# Side-chain edits in a minibinder against bacterial L-rhamnose mutarotase

The target is a bacterial L-rhamnose mutarotase: MRLPVVISRQSTYVGAVRSGGQGETMFTIAESFCLKPGCYDEYKQAHDELWPDIAESMAEHNVSMAIYLRDDRLFLHGVAPSREHWDRMREYPGLPKWHAYMATLMVTDDQGHTVVEELEEAFVFGIFAE

The starting binder is: MSEAARREHERRGLIYAIESLLERLAKASPERAADIREALLQVIASSKPVLSEEDYREFLRRAWAQ

Folding the sequences together gives this model.
Amino acid sequence: MRLPVVISRQSTYVGAVRSGGQGETMFTIAESFCLKPGCYDEYKQAHDELWPDIAESMAEHNVSMAIYLRDDRLFLHGVAPSREHWDRMREYPGLPKWHAYMATLMVTDDQGHTVVEELEEAFVFGIFAE
Amino acid sequence: MSEAARREHERRGLIYAIESLLERLAKASPERAADIREALLQVIASSKPVLSEEDYREFLRRAWAQ
Repeated sequence: MRLPVVISRQSTYVGAVRSGGQGETMFTIAESFCLKPGCYDEYKQAHDELWPDIAESMAEHNVSMAIYLRDDRLFLHGVAPSREHWDRMREYPGLPKWHAYMATLMVTDDQGHTVVEELEEAFVFGIFAE
Repeated sequence: MSEAARREHERRGLIYAIESLLERLAKASPERAADIREALLQVIASSKPVLSEEDYREFLRRAWAQ
């Protein structure tokens, strides 16, 4: 589906055509997951005092990430120059350990795995589409 | 970065994670303490290849001293 390009100031962010330059398109990912009740303060502090190997891996591979809270549900938006940069960022030695700790704060399924939903990308514009 | 420097960098990062979890364990409510200790023990165990035996045993002692 293609949306109209620029009609007004508000619509300048609607109707963006995805770039035809395949090697120049950023990789984006969006996920949703839930915290256990009462865990947001601990979750927030853990990210405010992020383990250095995580922060360094994100910086080294040009990964940007934002996580937003609504009630107990979190929404993650990740951006990288390519899928490969994202995959390489996720190879830092502490990742399994970080995930094990994060799982104690999050809602899990019957097998103990964090319930993560990948979200469909509805719209990107600007640096996220470049 | 040399292989030795890379290994030392990894060691320091893992120690930071262990110390971070020890701090959280010390502050933890009773409801959270068991989960945090479990995660901490997992990090300590996976860090064994880059820790001295003395440091490994001391981290284990501290993890259970709470």

All structures and outcomes described here are predictions from a computer model, and none has been verified by experiment.

Candidate 1. With Lys27→Asn/Val43→Ile, computed binding goes up sharply, and this candidate becomes the working design. In the binder's first helix, Lys27 only grazes target Gln45, and Asn27 makes no lasting contact. In the second helix, Ile43 rests against target Lys97 as valine did. Its extra carbon may cover the lysine's hydrocarbon stem better, but the two edits arrive together and neither can take the credit alone.

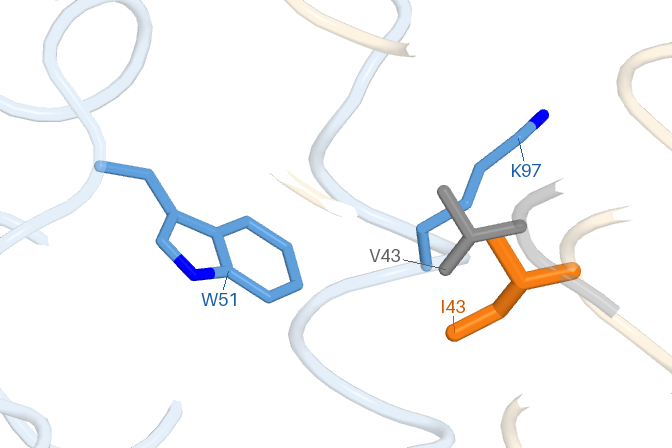
Val43→Ile, with the old side chain in gray, the new one in orange, and target Trp51 and Lys97 in blue. The close-ups each come from a single predicted structure, whose polar contacts are dashed; the text goes by what most predictions agree on, which may be fewer bonds.

Candidate 2. Ala17→Tyr/Arg32→Asn ranks far worse than the working design and is set aside. Beforehand, binder Ala17 lies against target Trp51, while binder Arg32 forms a salt bridge with target Glu42 and hydrogen bonds with target Thr104. The model cannot place the edited binder reliably, so its contacts are unknown. Crowding at position 17, loss of the arginine, or both could be responsible.

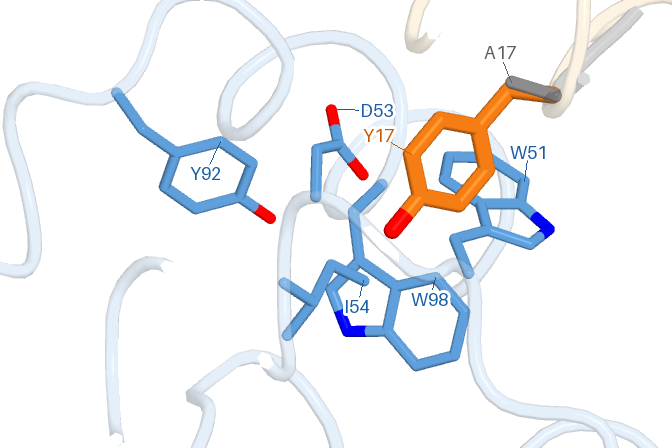
Ala17→Tyr, laid onto the working design's pose, among target Trp51, Asp53, Ile54, Tyr92 and Trp98.

Candidate 3. Gln42→Phe gives a poorer predicted binder and is not kept. The glutamine, in the second helix, scarcely reaches target Ala100, whereas the phenylalanine ring lies against target Pro96, Lys97 and Ala100. The binder also sits differently on the target, which suggests that the added nonpolar contact comes at the expense of the overall fit.

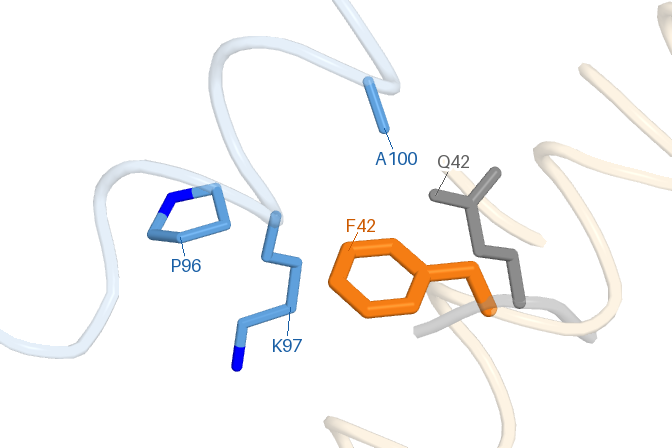
Gln42→Phe beside target Pro96, Lys97 and Ala100.

Candidate 4. Leu14→Ser ranks far better and joins the working design. Leucine in this first-helix position presses on target Lys97, while serine hardly meets it, and binder Ser20 gains packing against target Trp51. A small polar residue may leave the lysine more room and let the helix settle against the target.

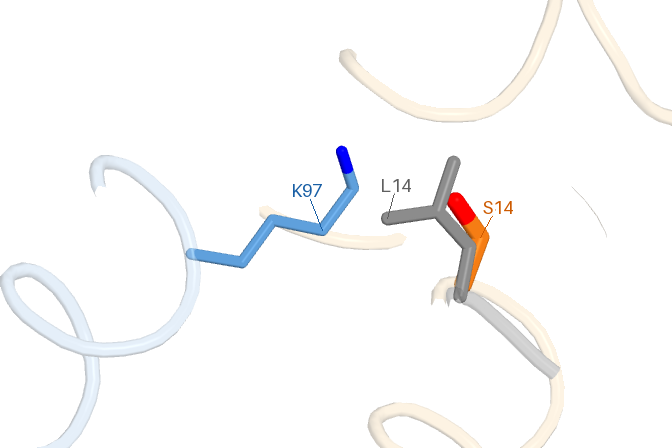
Leu14→Ser next to target Lys97.

Candidate 5. Arg24→Leu leaves computed binding about level, and the working design keeps its arginine. From the first helix, Arg24 hydrogen-bonds to target Gln45 and Tyr101, packs against both and Ala46, and forms a salt bridge with Glu49. Leucine retains only the packing against Tyr101. Elsewhere, binder Ser20 loses target Trp51, but binder His9 meets target Tyr92, and binder Glu10 and Ser14 form polar links to target Lys97. These gains may offset the losses.

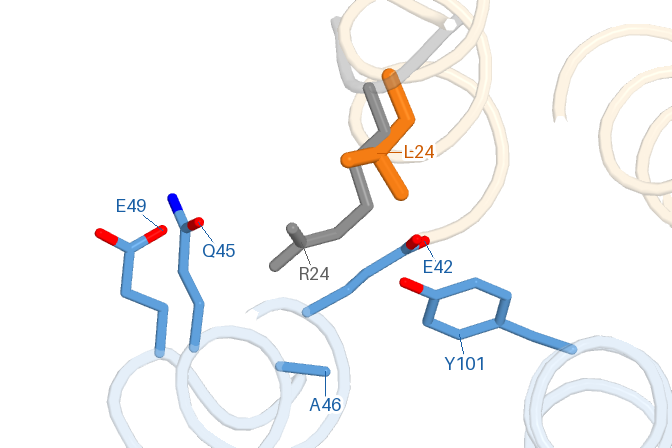
Arg24→Leu among target Glu42, Gln45, Ala46, Glu49 and Tyr101.

Candidate 6. The Ala17→Leu candidate is expected to be a much weaker binder and is dropped. Leucine still touches target Trp51 and also reaches target Lys97, but binder Ser20 loses its hydrogen bond and packing with Trp51. A likely reading is that alanine lets the first helix lie close to the tryptophan, while a bulkier side chain props it away.

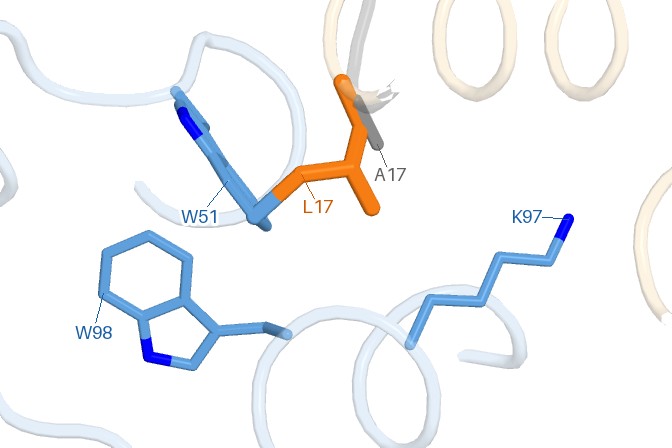
Ala17→Leu with target Trp51, Lys97 and Trp98.

Candidate 7. With Tyr16→Ala/Arg24→Leu, computed binding goes down steeply, and neither edit is kept. Binder Tyr16 covers target Trp51 and Pro52, whereas alanine reaches only the proline. Binder Leu24 again keeps only its contact with target Tyr101. Since Arg24→Leu alone makes little difference, the loss points to the missing aromatic ring against Trp51, although the two edits may aggravate each other.

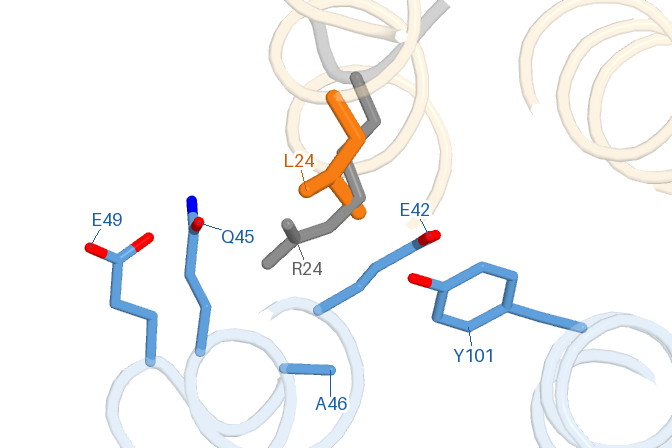
Arg24→Leu, one edit of the pair, near target Gln45, Ala46, Glu49 and Tyr101.

Candidate 8. Ala39→Phe makes a far poorer predicted binder, so alanine stays. This second-helix alanine sits just within reach of target Ala100, Tyr101 and Thr104, and phenylalanine packs against them all. However, binder Asp35 loses its salt bridge to target Lys36, binder Arg24 its hydrogen bond to target Gln45, and binder Glu10 its contact with target Pro93. The ring probably acts as a wedge, disturbing contacts across the interface.

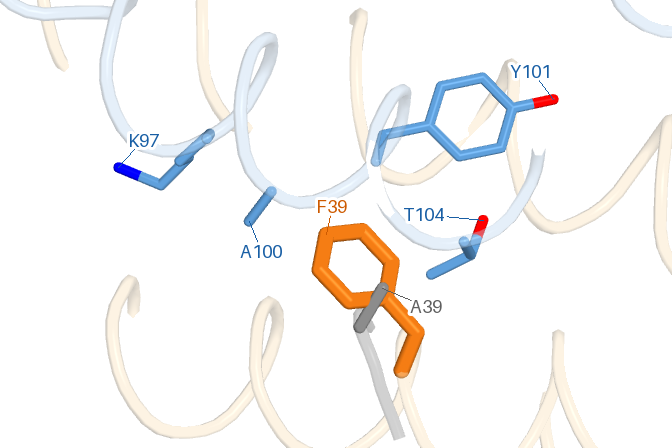
Ala39→Phe facing target Lys97, Ala100, Tyr101 and Thr104.

Candidate 9. Arg32→Met ranks far worse and is discarded. From the second helix, arginine pairs with target Glu42, hydrogen-bonds to the backbone and side chain of target Thr104, and lies against Thr104 and Leu105. Methionine, long but uncharged, preserves only the packing against Thr104, and binder Arg24 also loses its salt bridge to target Glu49. The charged tip of Arg32 appears to supply much of its value.

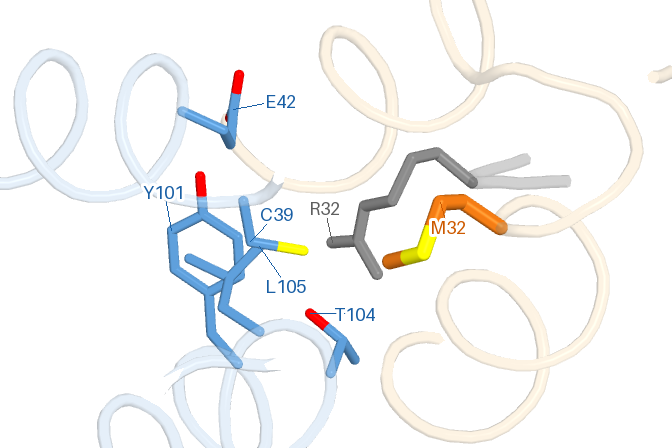
Arg32→Met surrounded by target Cys39, Glu42, Tyr101, Thr104 and Leu105.

Candidate 10. Ala17→Ser/Ala26→Glu ranks about the same as the working design and is not adopted. Binder Ser17 rests on target Trp51 as alanine does, and binder position 26 has no persistent target contact with either side chain. Unless the edits cancel each other, position 17 seems to tolerate a hydroxyl group on a side chain that remains small.

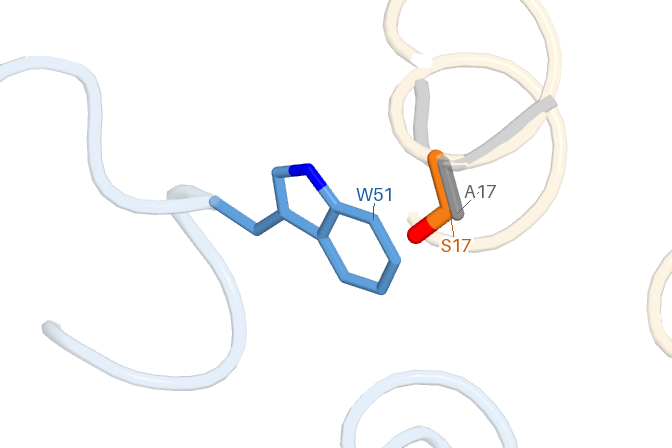
Ala17→Ser against target Trp51.

Candidate 11. After Ser14→His, computed binding goes down sharply, so serine remains. Histidine leans on target Lys97, which serine only brushes. Binder Ala17 now touches that lysine too, while binder Glu10 loses target Pro93. Both leucine and histidine pack against Lys97 and fare much worse than serine despite their different polarity, so bulk is the likely problem at position 14.

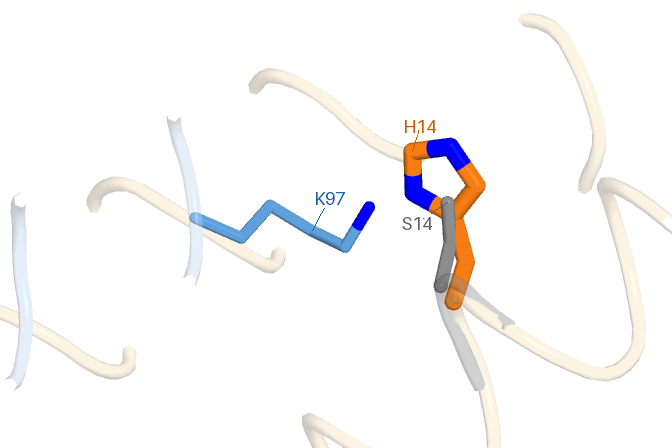
Ser14→His alongside target Lys97.

Candidate 12. Arg32→Gln is expected to give a much weaker binder and is left behind. Glutamine can form hydrogen bonds, but it is shorter than arginine and neutral, and it holds none of the contacts with target Glu42, Thr104 or Leu105. The binder shifts, parting its Ser20 from target Trp51 and breaking the hydrogen bond from its Arg24 to target Gln45. This suggests that Arg32 helps to position the whole binder.

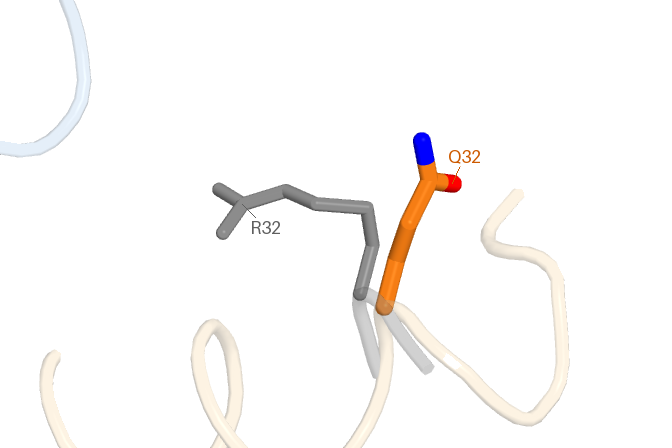
Arg32→Gln, with the earlier binder laid onto the new pose and no target residue near enough to be drawn.

Candidate 13. Ser47→Asn ranks worse, leaving the working design unchanged. This second-helix serine makes only glancing contact with target Lys97, while asparagine both hydrogen-bonds to it and packs against it. Binder Ala17 and Ile43 also gain contacts, with target Lys97 and Ala100 respectively. These changes do not explain the decline.

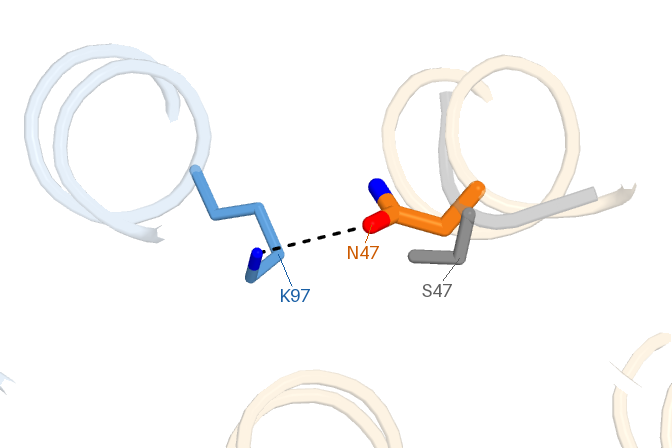
Ser47→Asn near target Lys97.

Candidate 14. Arg32→Lys yields a far poorer predicted binder and is not carried forward. Lysine keeps the salt bridge to target Glu42 but loses target Thr104 and Leu105. Binder Arg24 turns to target Glu42 and Thr104, giving up links to Gln45, Ala46 and Glu49. Positive charge alone appears insufficient, probably because arginine's broad guanidinium group can serve the glutamate and the threonine at once.

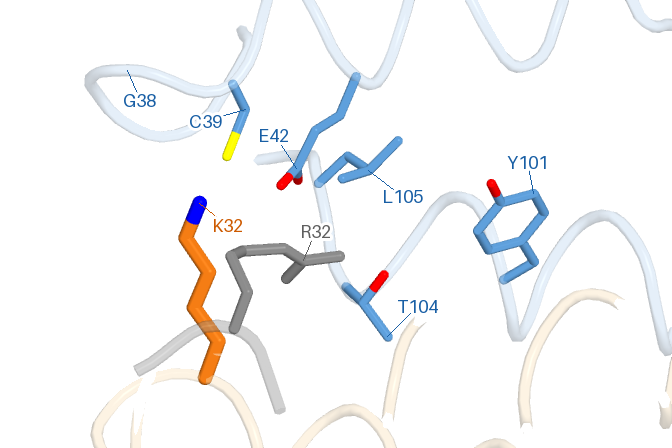
Arg32→Lys among target Gly38, Cys39, Glu42, Tyr101, Thor104 and Leu105.

Candidate 15. With Gln42→Phe on the present working design, computed binding goes up, and the edit is kept. The ring packs against target Ala100, which glutamine only skims. Binder His9 gains target Tyr92, and target Lys97 gains a salt bridge from binder Glu10 and a hydrogen bond from binder Ser14, although binder Ser20 loses target Trp51. Candidate 3 differs from this one only in having leucine at position 14. Serine there may allow a placement in which the ring is useful.

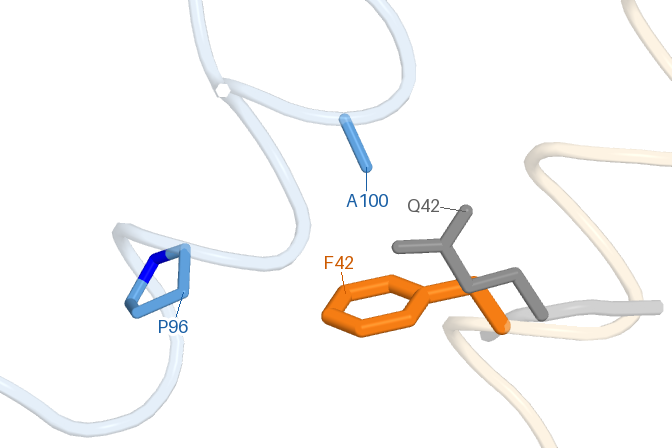
Gln42→Phe next to target Pro96 and Ala100.

Candidate 16. Ala17→Tyr, now made alone, ranks far worse and is not kept. Tyrosine retains alanine's contact with target Trp51, extends to target Asp53, Gly94 and Lys97, and hydrogen-bonds to Asp53, while binder His9 loses target Tyr92. As with leucine here, the added contacts probably reflect a side chain too large for its space.

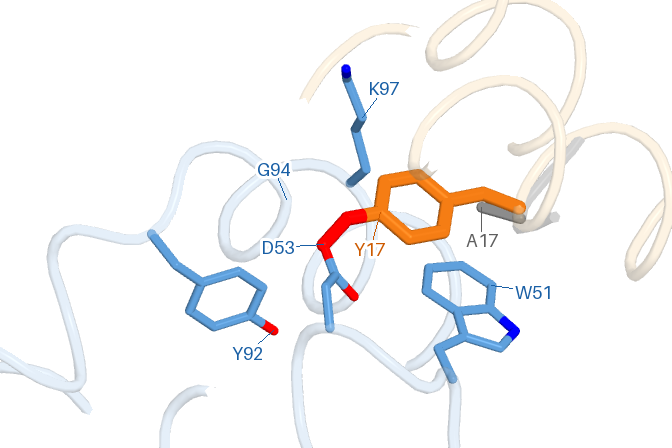
Ala17→Tyr amid target Trp51, Asp53, Tyr92, Gly94 and Lys97.

The best design overall is candidate 15, which carries Leu14→Ser/Lys27→Asn/Gln42→Phe/Val43→Ile. It ranks far better than the starting binder, and its interface is modelled with confidence.

Its sequence is: MSEAARREHERRGSIYAIESLLERLANASPERAADIREALLFIIASSKPVLSEEDYREFLRRAWAQ

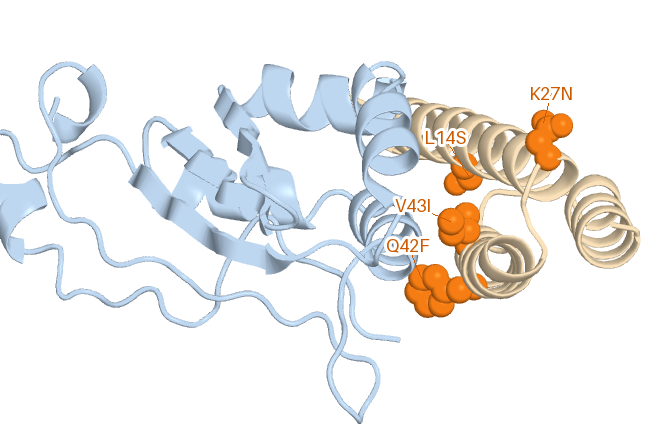
The whole final complex, with the target in pale blue, the binder in pale orange, and side chains that differ from the start as orange spheres.

Against this target, the predictions favor arginine at binder position 32, linking target Glu42 and Thr104; methionine, glutamine and lysine all fall well short. They favor small side chains along the closely fitting face: serine at 14 beside target Lys97, alanine or perhaps serine at 17 against target Trp51, and alanine at 39. Larger residues suit other places, namely tyrosine at 16 over target Trp51 and Pro52, and phenylalanine at 42 on target Ala100 when serine occupies 14. Isoleucine at 43, against target Lys97, is supported only together with Asn27. Binder His9, Glu10, Leu21 and Asp35 also contribute contacts but are untested, and Arg24 can give way to leucine with little predicted change. The predictions disfavor asparagine at 47 and, more strongly, bulk at 14, 17 or 39, even where the larger side chain touches more of the target.